Q: What surface does the binder cover? The target is a putative antibiotic synthesis protein from Sodalis praecaptivus, possibly one domain of it: MTADYIRKLIYKIACDTTGEAVEMINASGRLTIPARDAIEFMVRLEALLDCSLGWTRYQPLTISVDELTDIVHRAYHARASAGKAFFSYHP

The starting nanobody is: EVQLVESGGGLVRAGGSLRLSCAASLRYSSFSIKDMGWFRQDPGKEREFVAAIRWSDGSTSYPDSVKGRFTISKDNARNAVYLQMNNLKPEDTAVYYCAVELSVPGFNLELVYWGQGTQVTVSS

Predicted starting complex, target first:
Amino acid sequence: MTADYIRKLIYKIACDTTGEAVEMINASGRLTIPARDAIEFMVRLEALLDCSLGWTRYQPLTISVDELTDIVHRAYHARASAGKAFFSYHP
Amino acid sequence: EVQLVESGGGLVRAGGSLRLSCAASLRYSSFSIKDMGWFRQDPGKEREFVAAIRWSDGSTSYPDSVKGRFTISKDNARNAVYLQMNNLKPEDTAVYYCAVELSVPGFNLELVYWGQGTQVTVSS
Repeated sequence: MTADYIRKLIYKIACDTTGEAVEMINASGRLTIPARDAIEFMVRLEALLDCSLGWTRYQPLTISVDELTDIVHRAYHARASAGKAFFSYHP
Repeated sequence: EVQLVESGGGLVRAGGSLRLSCAASLRYSSFSIKDMGWFRQDPGKEREFVAAIRWSDGSTSYPDSVKGRFTISKDNARNAVYLQMNNLKPEDTAVYYCAVELSVPGFNLELVYWGQGTQVTVSS
């Protein structure tokens, strides 16, 4: 799973979900997806990548395409677990 | 892109001291440091937890093998942590890796980034 592939999926799903033209997203490099569409966007993205991103709230998605691509790429390869502590704190 | 830069490793005699440094470069402004710390690894073995510091309240954690000898501290302005290693023993010889656990606002997700490692060698 490459970053370029992930980026292309993000663009495709964003256009499909919001109806916005890819040219407008390309010009800004940013996603501004209203809350009602953001859930569908994340569900489709997570399903196609078989990767959980932990998007659990009804909230808008405002993020750069590059930042979201990096989050997804790292989550896919790192098997990130929502809410699970990485560092062991000993009593 | 997040990058971790470690420094301060080297060769030291048993009983000596070293101070490791690690700075996190956070190019994406939306990420927040949750915890930062150190692991170490001998060739062919799993990485061993060495020290951690919680960014929110500065609380620290150490395994028994290093308690009283190692001290972790942070510098919020520089996004950096330091590991003061005193009374070093040959068994402390390892590659030391800095690690950071970042929170991503809006996602229930933590991302872990690793440094490239710095060698610490403690001779008898």

A: The site spans a helical face from target D66 to A75, nearby M42, a strand from L61 to I63, and loops around L53 and F87. Numbering is sequential along each chain, without an antibody scheme. All structures and binding changes here are computed predictions, not observations.

Q: The first variant changes binder S to R at position 30, in CDR1, and N to Q at position 108, in CDR3. What happens?

A: The starting design has no reliable pose, so neither old residue has assignable contacts. The variant ranks about level and is not kept. R30 forms a salt bridge with target E67, hydrogen-bonds to the T62 backbone and rests against I63, while Q108 grazes target G54 and T56. These contacts don't explain the tie.

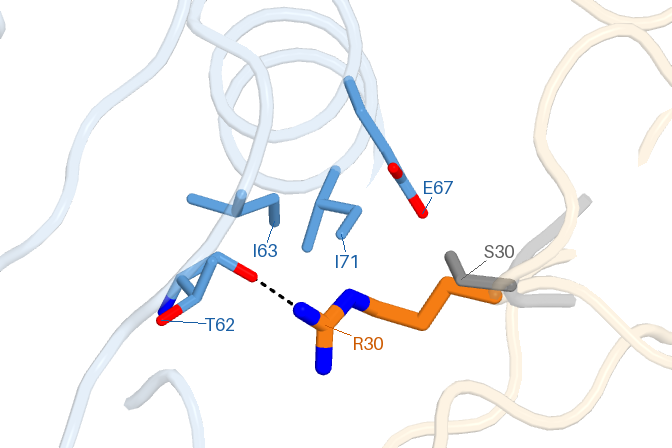
S to R at position 30 near target T62, I63, E67 and I71, with the old side chain gray, the new one orange and target residues blue. Throughout, dashed lines are the polar contacts of just the one model drawn; a bond that most other predictions lack is treated as absent in the text.

Q: What about S to K at position 30, with S to T at position 61 in CDR2?

A: This pair ranks lower than the start. Neither design is placed reliably, so the cause is unclear.

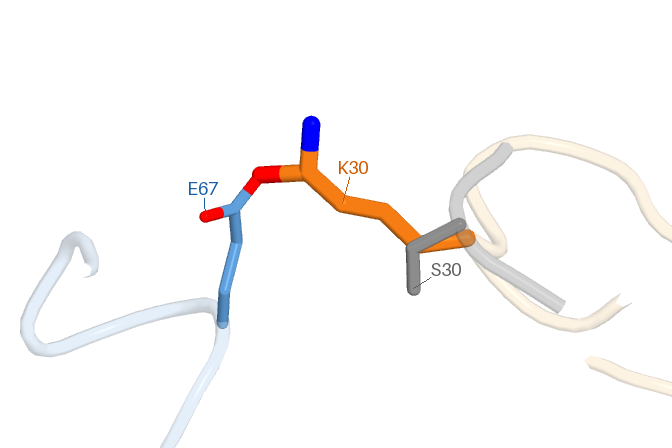
S to K at position 30 near target E67, with the old binder overlaid on the new pose.

Q: And E to L at position 101 with V to D at position 112, both in CDR3?

A: Predicted binding is essentially unchanged. One acidic group leaves the loop and another enters, but the pose stays uncertain.

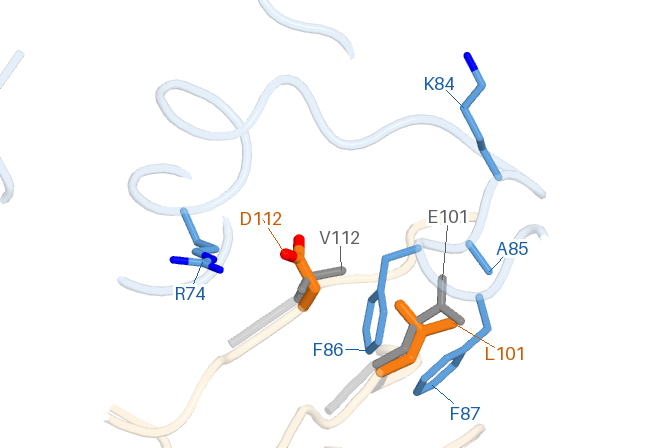
E to L at position 101 and V to D at position 112, near target R74, F86 and F87.

Q: How does D to Y at position 35, in CDR1, fare?

A: It is predicted to impair binding. A small acid becomes a large aromatic, with no dependable pose to show the consequences.

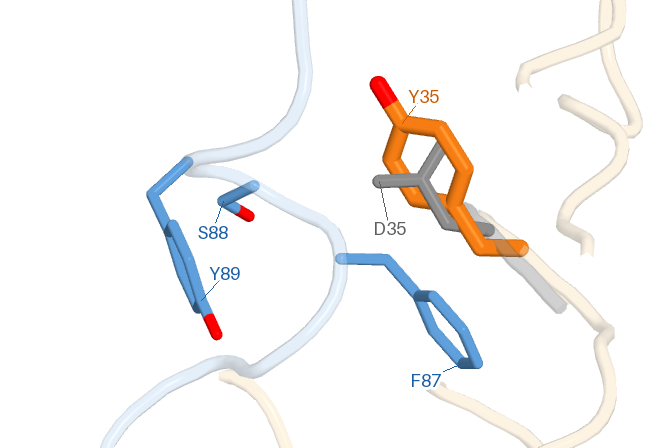
D to Y at position 35, near target F87, S88 and Y89.

Q: And D to W at position 35, with Y to R at position 113 in CDR3?

A: This too ranks lower, again without a settled pose. Position 35 may dislike bulk, though the second substitution could contribute.

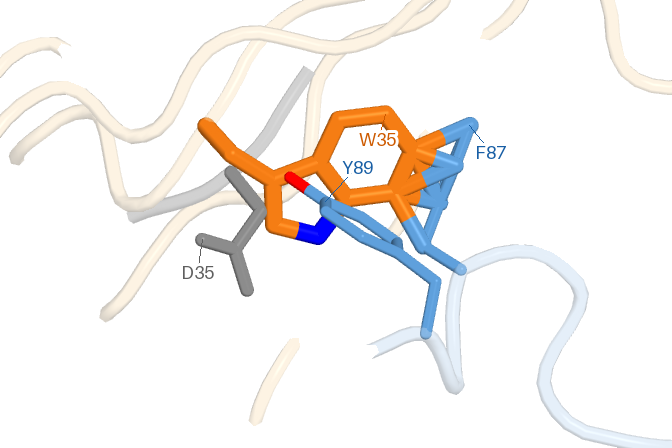
D to W at position 35, near target F87 and Y89.

Q: What of L to V at position 102 and L to F at position 111, both in CDR3?

A: The variant is far more likely to bind, by the model, and becomes the working design. It has a defined pose, with F111 lying against target R74 and A75, and V102 making no consistent contact. The flat ring plausibly suits that helix surface, but V102 could help shape the loop, so neither gets sole credit.

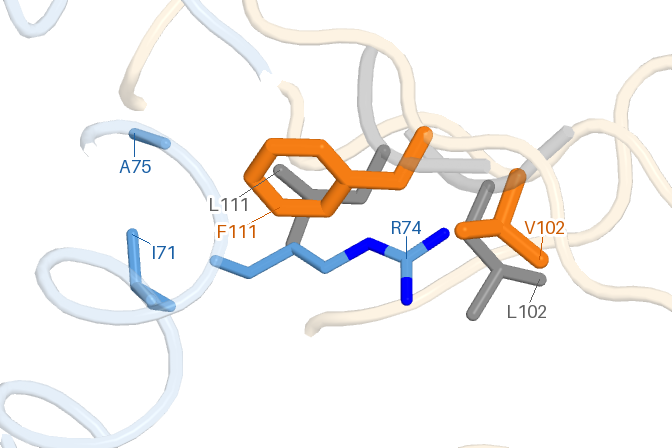
L to F at position 111 and L to V at position 102, with target I71, R74 and A75.

Q: Binder L109 now rests on target L53, and E110 grazes target K84. What about L to G at position 109 with E to D at position 110?

A: The pair is predicted to impair binding severely, and the pose becomes unreliable. Glycine removes a hydrophobic side chain and loosens the backbone, a likely cause, though the shorter acid may share the blame.

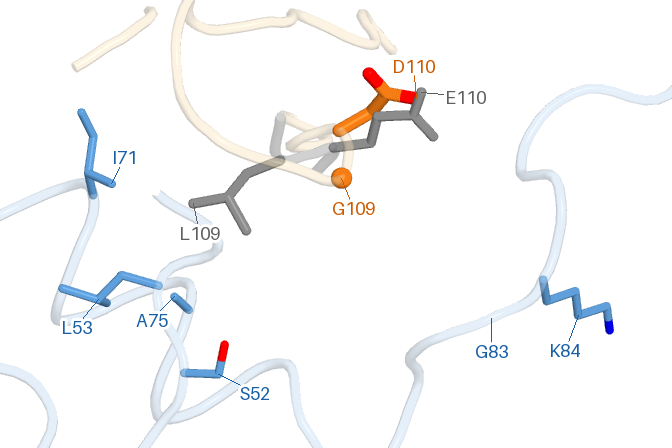
L to G at position 109 and E to D at position 110, near target L53, A75 and K84.

Q: Binder N108 only brushes target G54. What does N to Q at position 108 do alone?

A: The rank hardly moves, and the working design stays. The longer amide also reaches target T56, but apparently too lightly to matter.

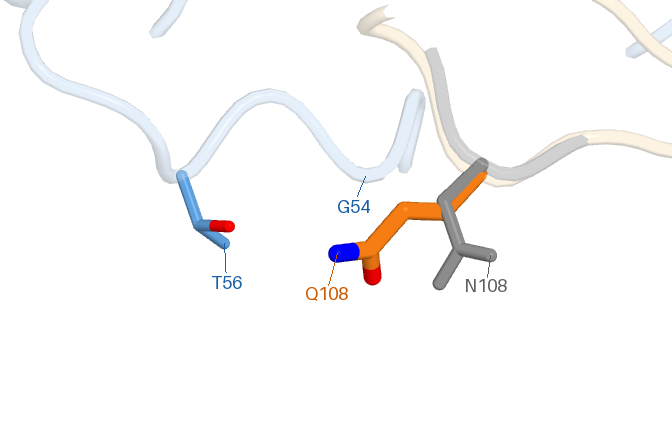
N to Q at position 108, beside target G54 and T56.

Q: In CDR1, Y28 lies against target E67 and D70, hydrogen-bonding to D70 and the D66 backbone. What about Y to N at position 28?

A: It ranks far lower. N28 holds no lasting contact, binder R27 loses its salt bridge to target D70, and binder F107 leaves target I63. New contacts through binder S30, N108 and F111 do not compensate. Asparagine is probably too short to replace a ring that both packs and presents a hydroxyl.

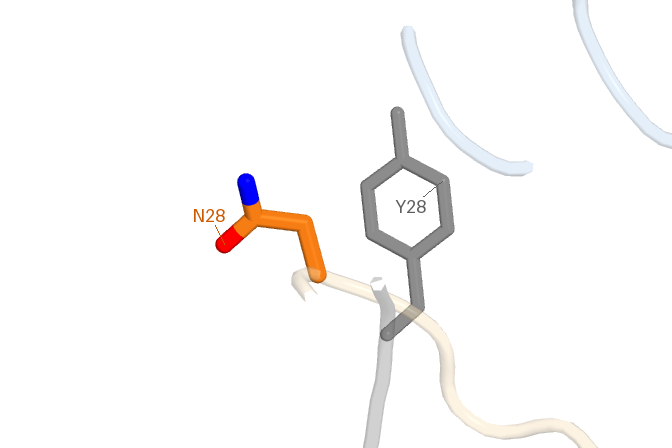
Y to N at position 28, with the old binder overlaid on the new pose and no target residue close enough to draw.

Q: In CDR3, P105 skims target R57. What follows from P to S at position 105?

A: It is predicted to improve binding and is carried forward. S105 has no stable contact itself. However, binder N108 gains a backbone hydrogen bond with target G54 and binder L109 reaches target A75, while F107 loses target I63. Removing proline's constraint may let the loop settle more favorably.

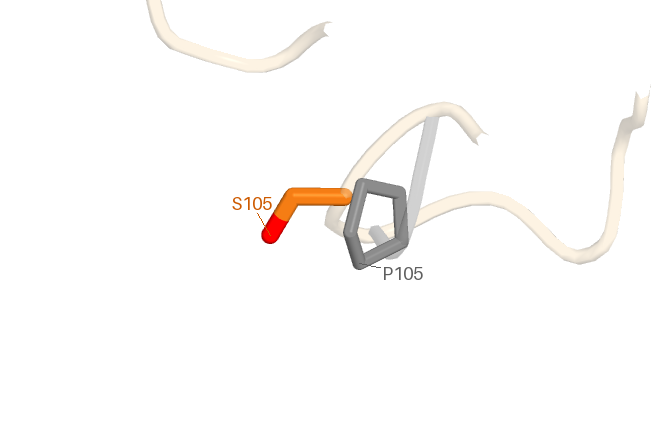
S in place of P at position 105, with no target residue close enough to draw.

Q: Binder S61 hydrogen-bonds to the backbone of target Y89. And S to A at position 61?

A: It ranks about the same and is not adopted. A61 sits against Y89 instead, suggesting that the hydroxyl is dispensable.

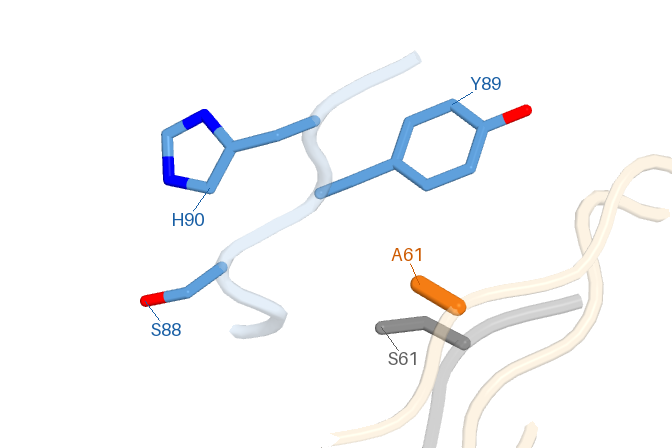
S to A at position 61, near target S88, Y89 and H90.

Q: Binder F107 nestles among target M42, L53, W55, L68 and I71, and F111 covers target R74 and A75. What about F to Y at position 107 with F to Q at position 111?

A: By the model, this variant is much less likely to bind, and no trustworthy pose remains. Burying a hydroxyl in an oily pocket could be costly, as could losing the ring at 111. Their effects can't be separated.

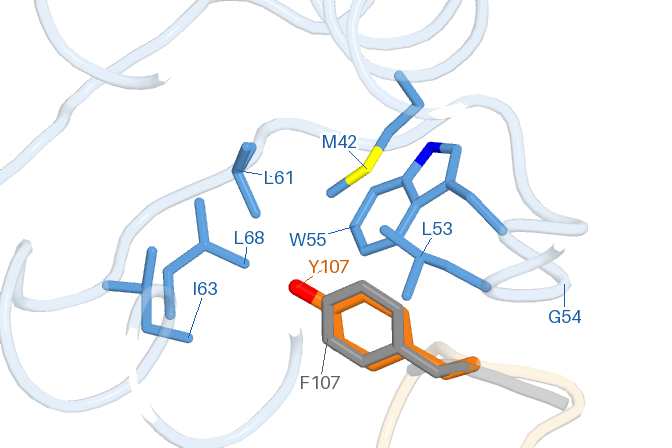
F to Y at position 107, among target M42, L53, W55, I63 and L68.

Q: And F to Y at position 111 alone, at that same R74 and A75 patch?

A: It ranks far below the working design. Y111 keeps that packing and adds hydrogen bonds to the target backbone at I71 and A75, while binder E1 comes against target D70. The contacts don't readily explain the drop. Perhaps the hydroxyl is costly to strip of water, or shifts the binder and brings those acids together.

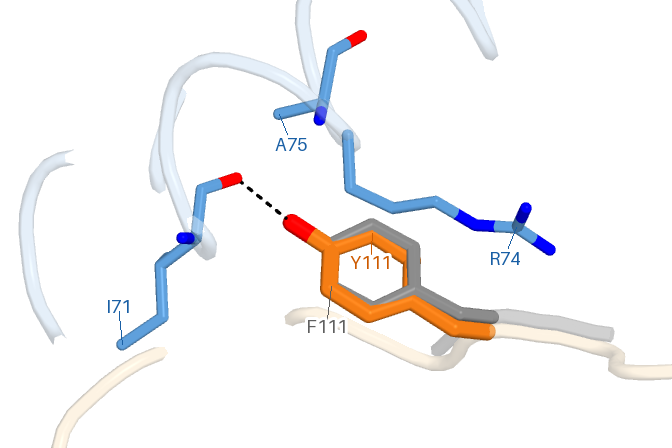
F to Y at position 111, beside target I71, R74 and A75.

Q: Binder S30 hydrogen-bonds to target E67. What does S to R at position 30 do alone?

A: The variant ranks higher and becomes the working design. R30 lies along target I63 and E67 and hydrogen-bonds to the T62 backbone, and binder F107 regains target I63. Arginine's reach probably helps. It earlier tied and lysine ranked lower, but both came with other substitutions in the starting design, so the benefit may depend on context.

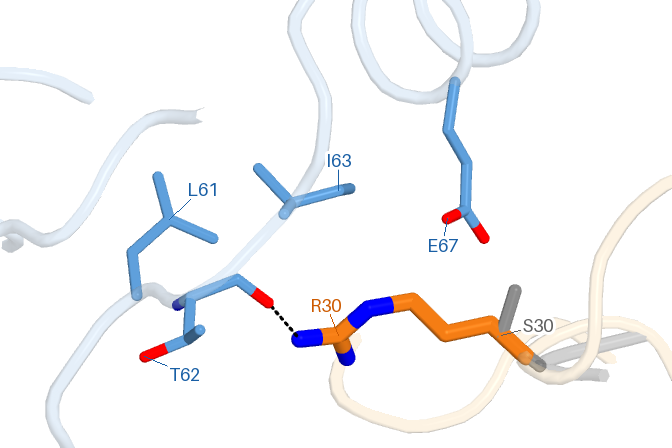
S to R at position 30, near target L61, T62, I63 and E67.

Q: Binder N108 now sits against target G54, sharing a backbone hydrogen bond. What about N to Q at position 108 here?

A: Predicted binding barely changes, so N stays. Q108 keeps those contacts and adds a backbone bond to target L53, but binder F107 loses target I63 and I71. Gain and loss may cancel.

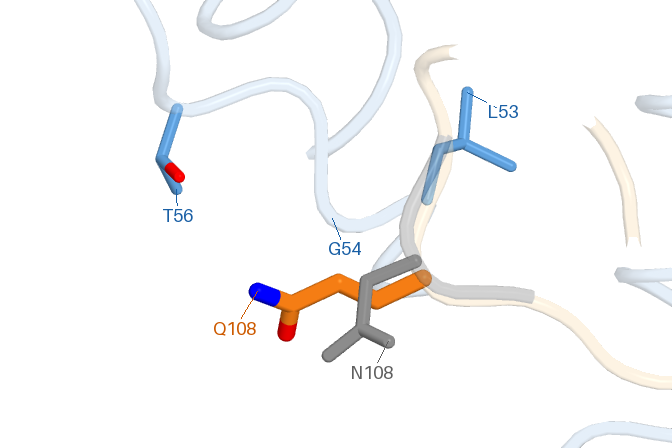
N to Q at position 108, near target L53, G54 and T56.

Q: In CDR1, M36 lightly touches target F87. What about M to F at position 36?

A: It ranks about level and is left out. F36 only brushes F87 too, so the ring seems to add little.

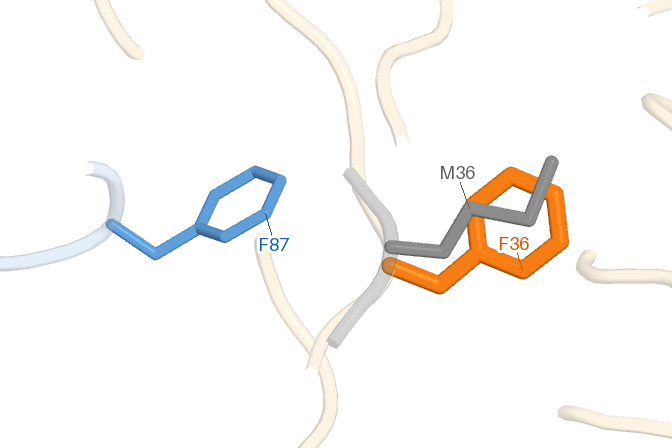
M to F at position 36, near target F87.

Q: Which design is best overall?

A: The one with R30, V102, S105 and F111. It ranks far above the start, with a moderately confident predicted interface: EVQLVESGGGLVRAGGSLRLSCAASLRYSRFSIKDMGWFRQDPGKEREFVAAIRWSDGSTSYPDSVKGRFTISKDNARNAVYLQMNNLKPEDTAVYYCAVEVSVSGFNLEFVYWGQGTQVTVSS

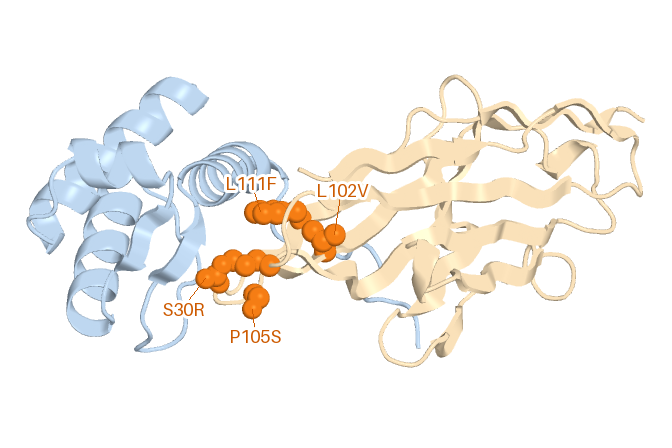
The final complex, with the target pale blue, the binder pale orange and side chains differing from the start as orange spheres.

Q: What does this target want from a binder?

A: The predictions favor a hydrophobic CDR3: phenylalanine at 107 in the pocket around target M42, L53, W55 and L68, leucine at 109 against L53 and A75, and phenylalanine at 111 over R74 and A75. Serine is preferred to proline at 105, while either amide serves at 108.

In CDR1, they favor long side chains that both pack and bond: Y28 against target E67 and D70, and R30 reaching the T62 backbone. Binder R27 pairs with target D70, and binder framework aromatics F39, F49 and W114 meet target F86 and F87, though none of these was varied.

The predictions argue against shortening Y28, adding a hydroxyl at 111 or placing a bulky aromatic at 35. Tyrosine at 107 and glycine at 109 are also suspect, though each appears only in a pair. Extra hydrogen bonds alone do not ensure better predicted binding.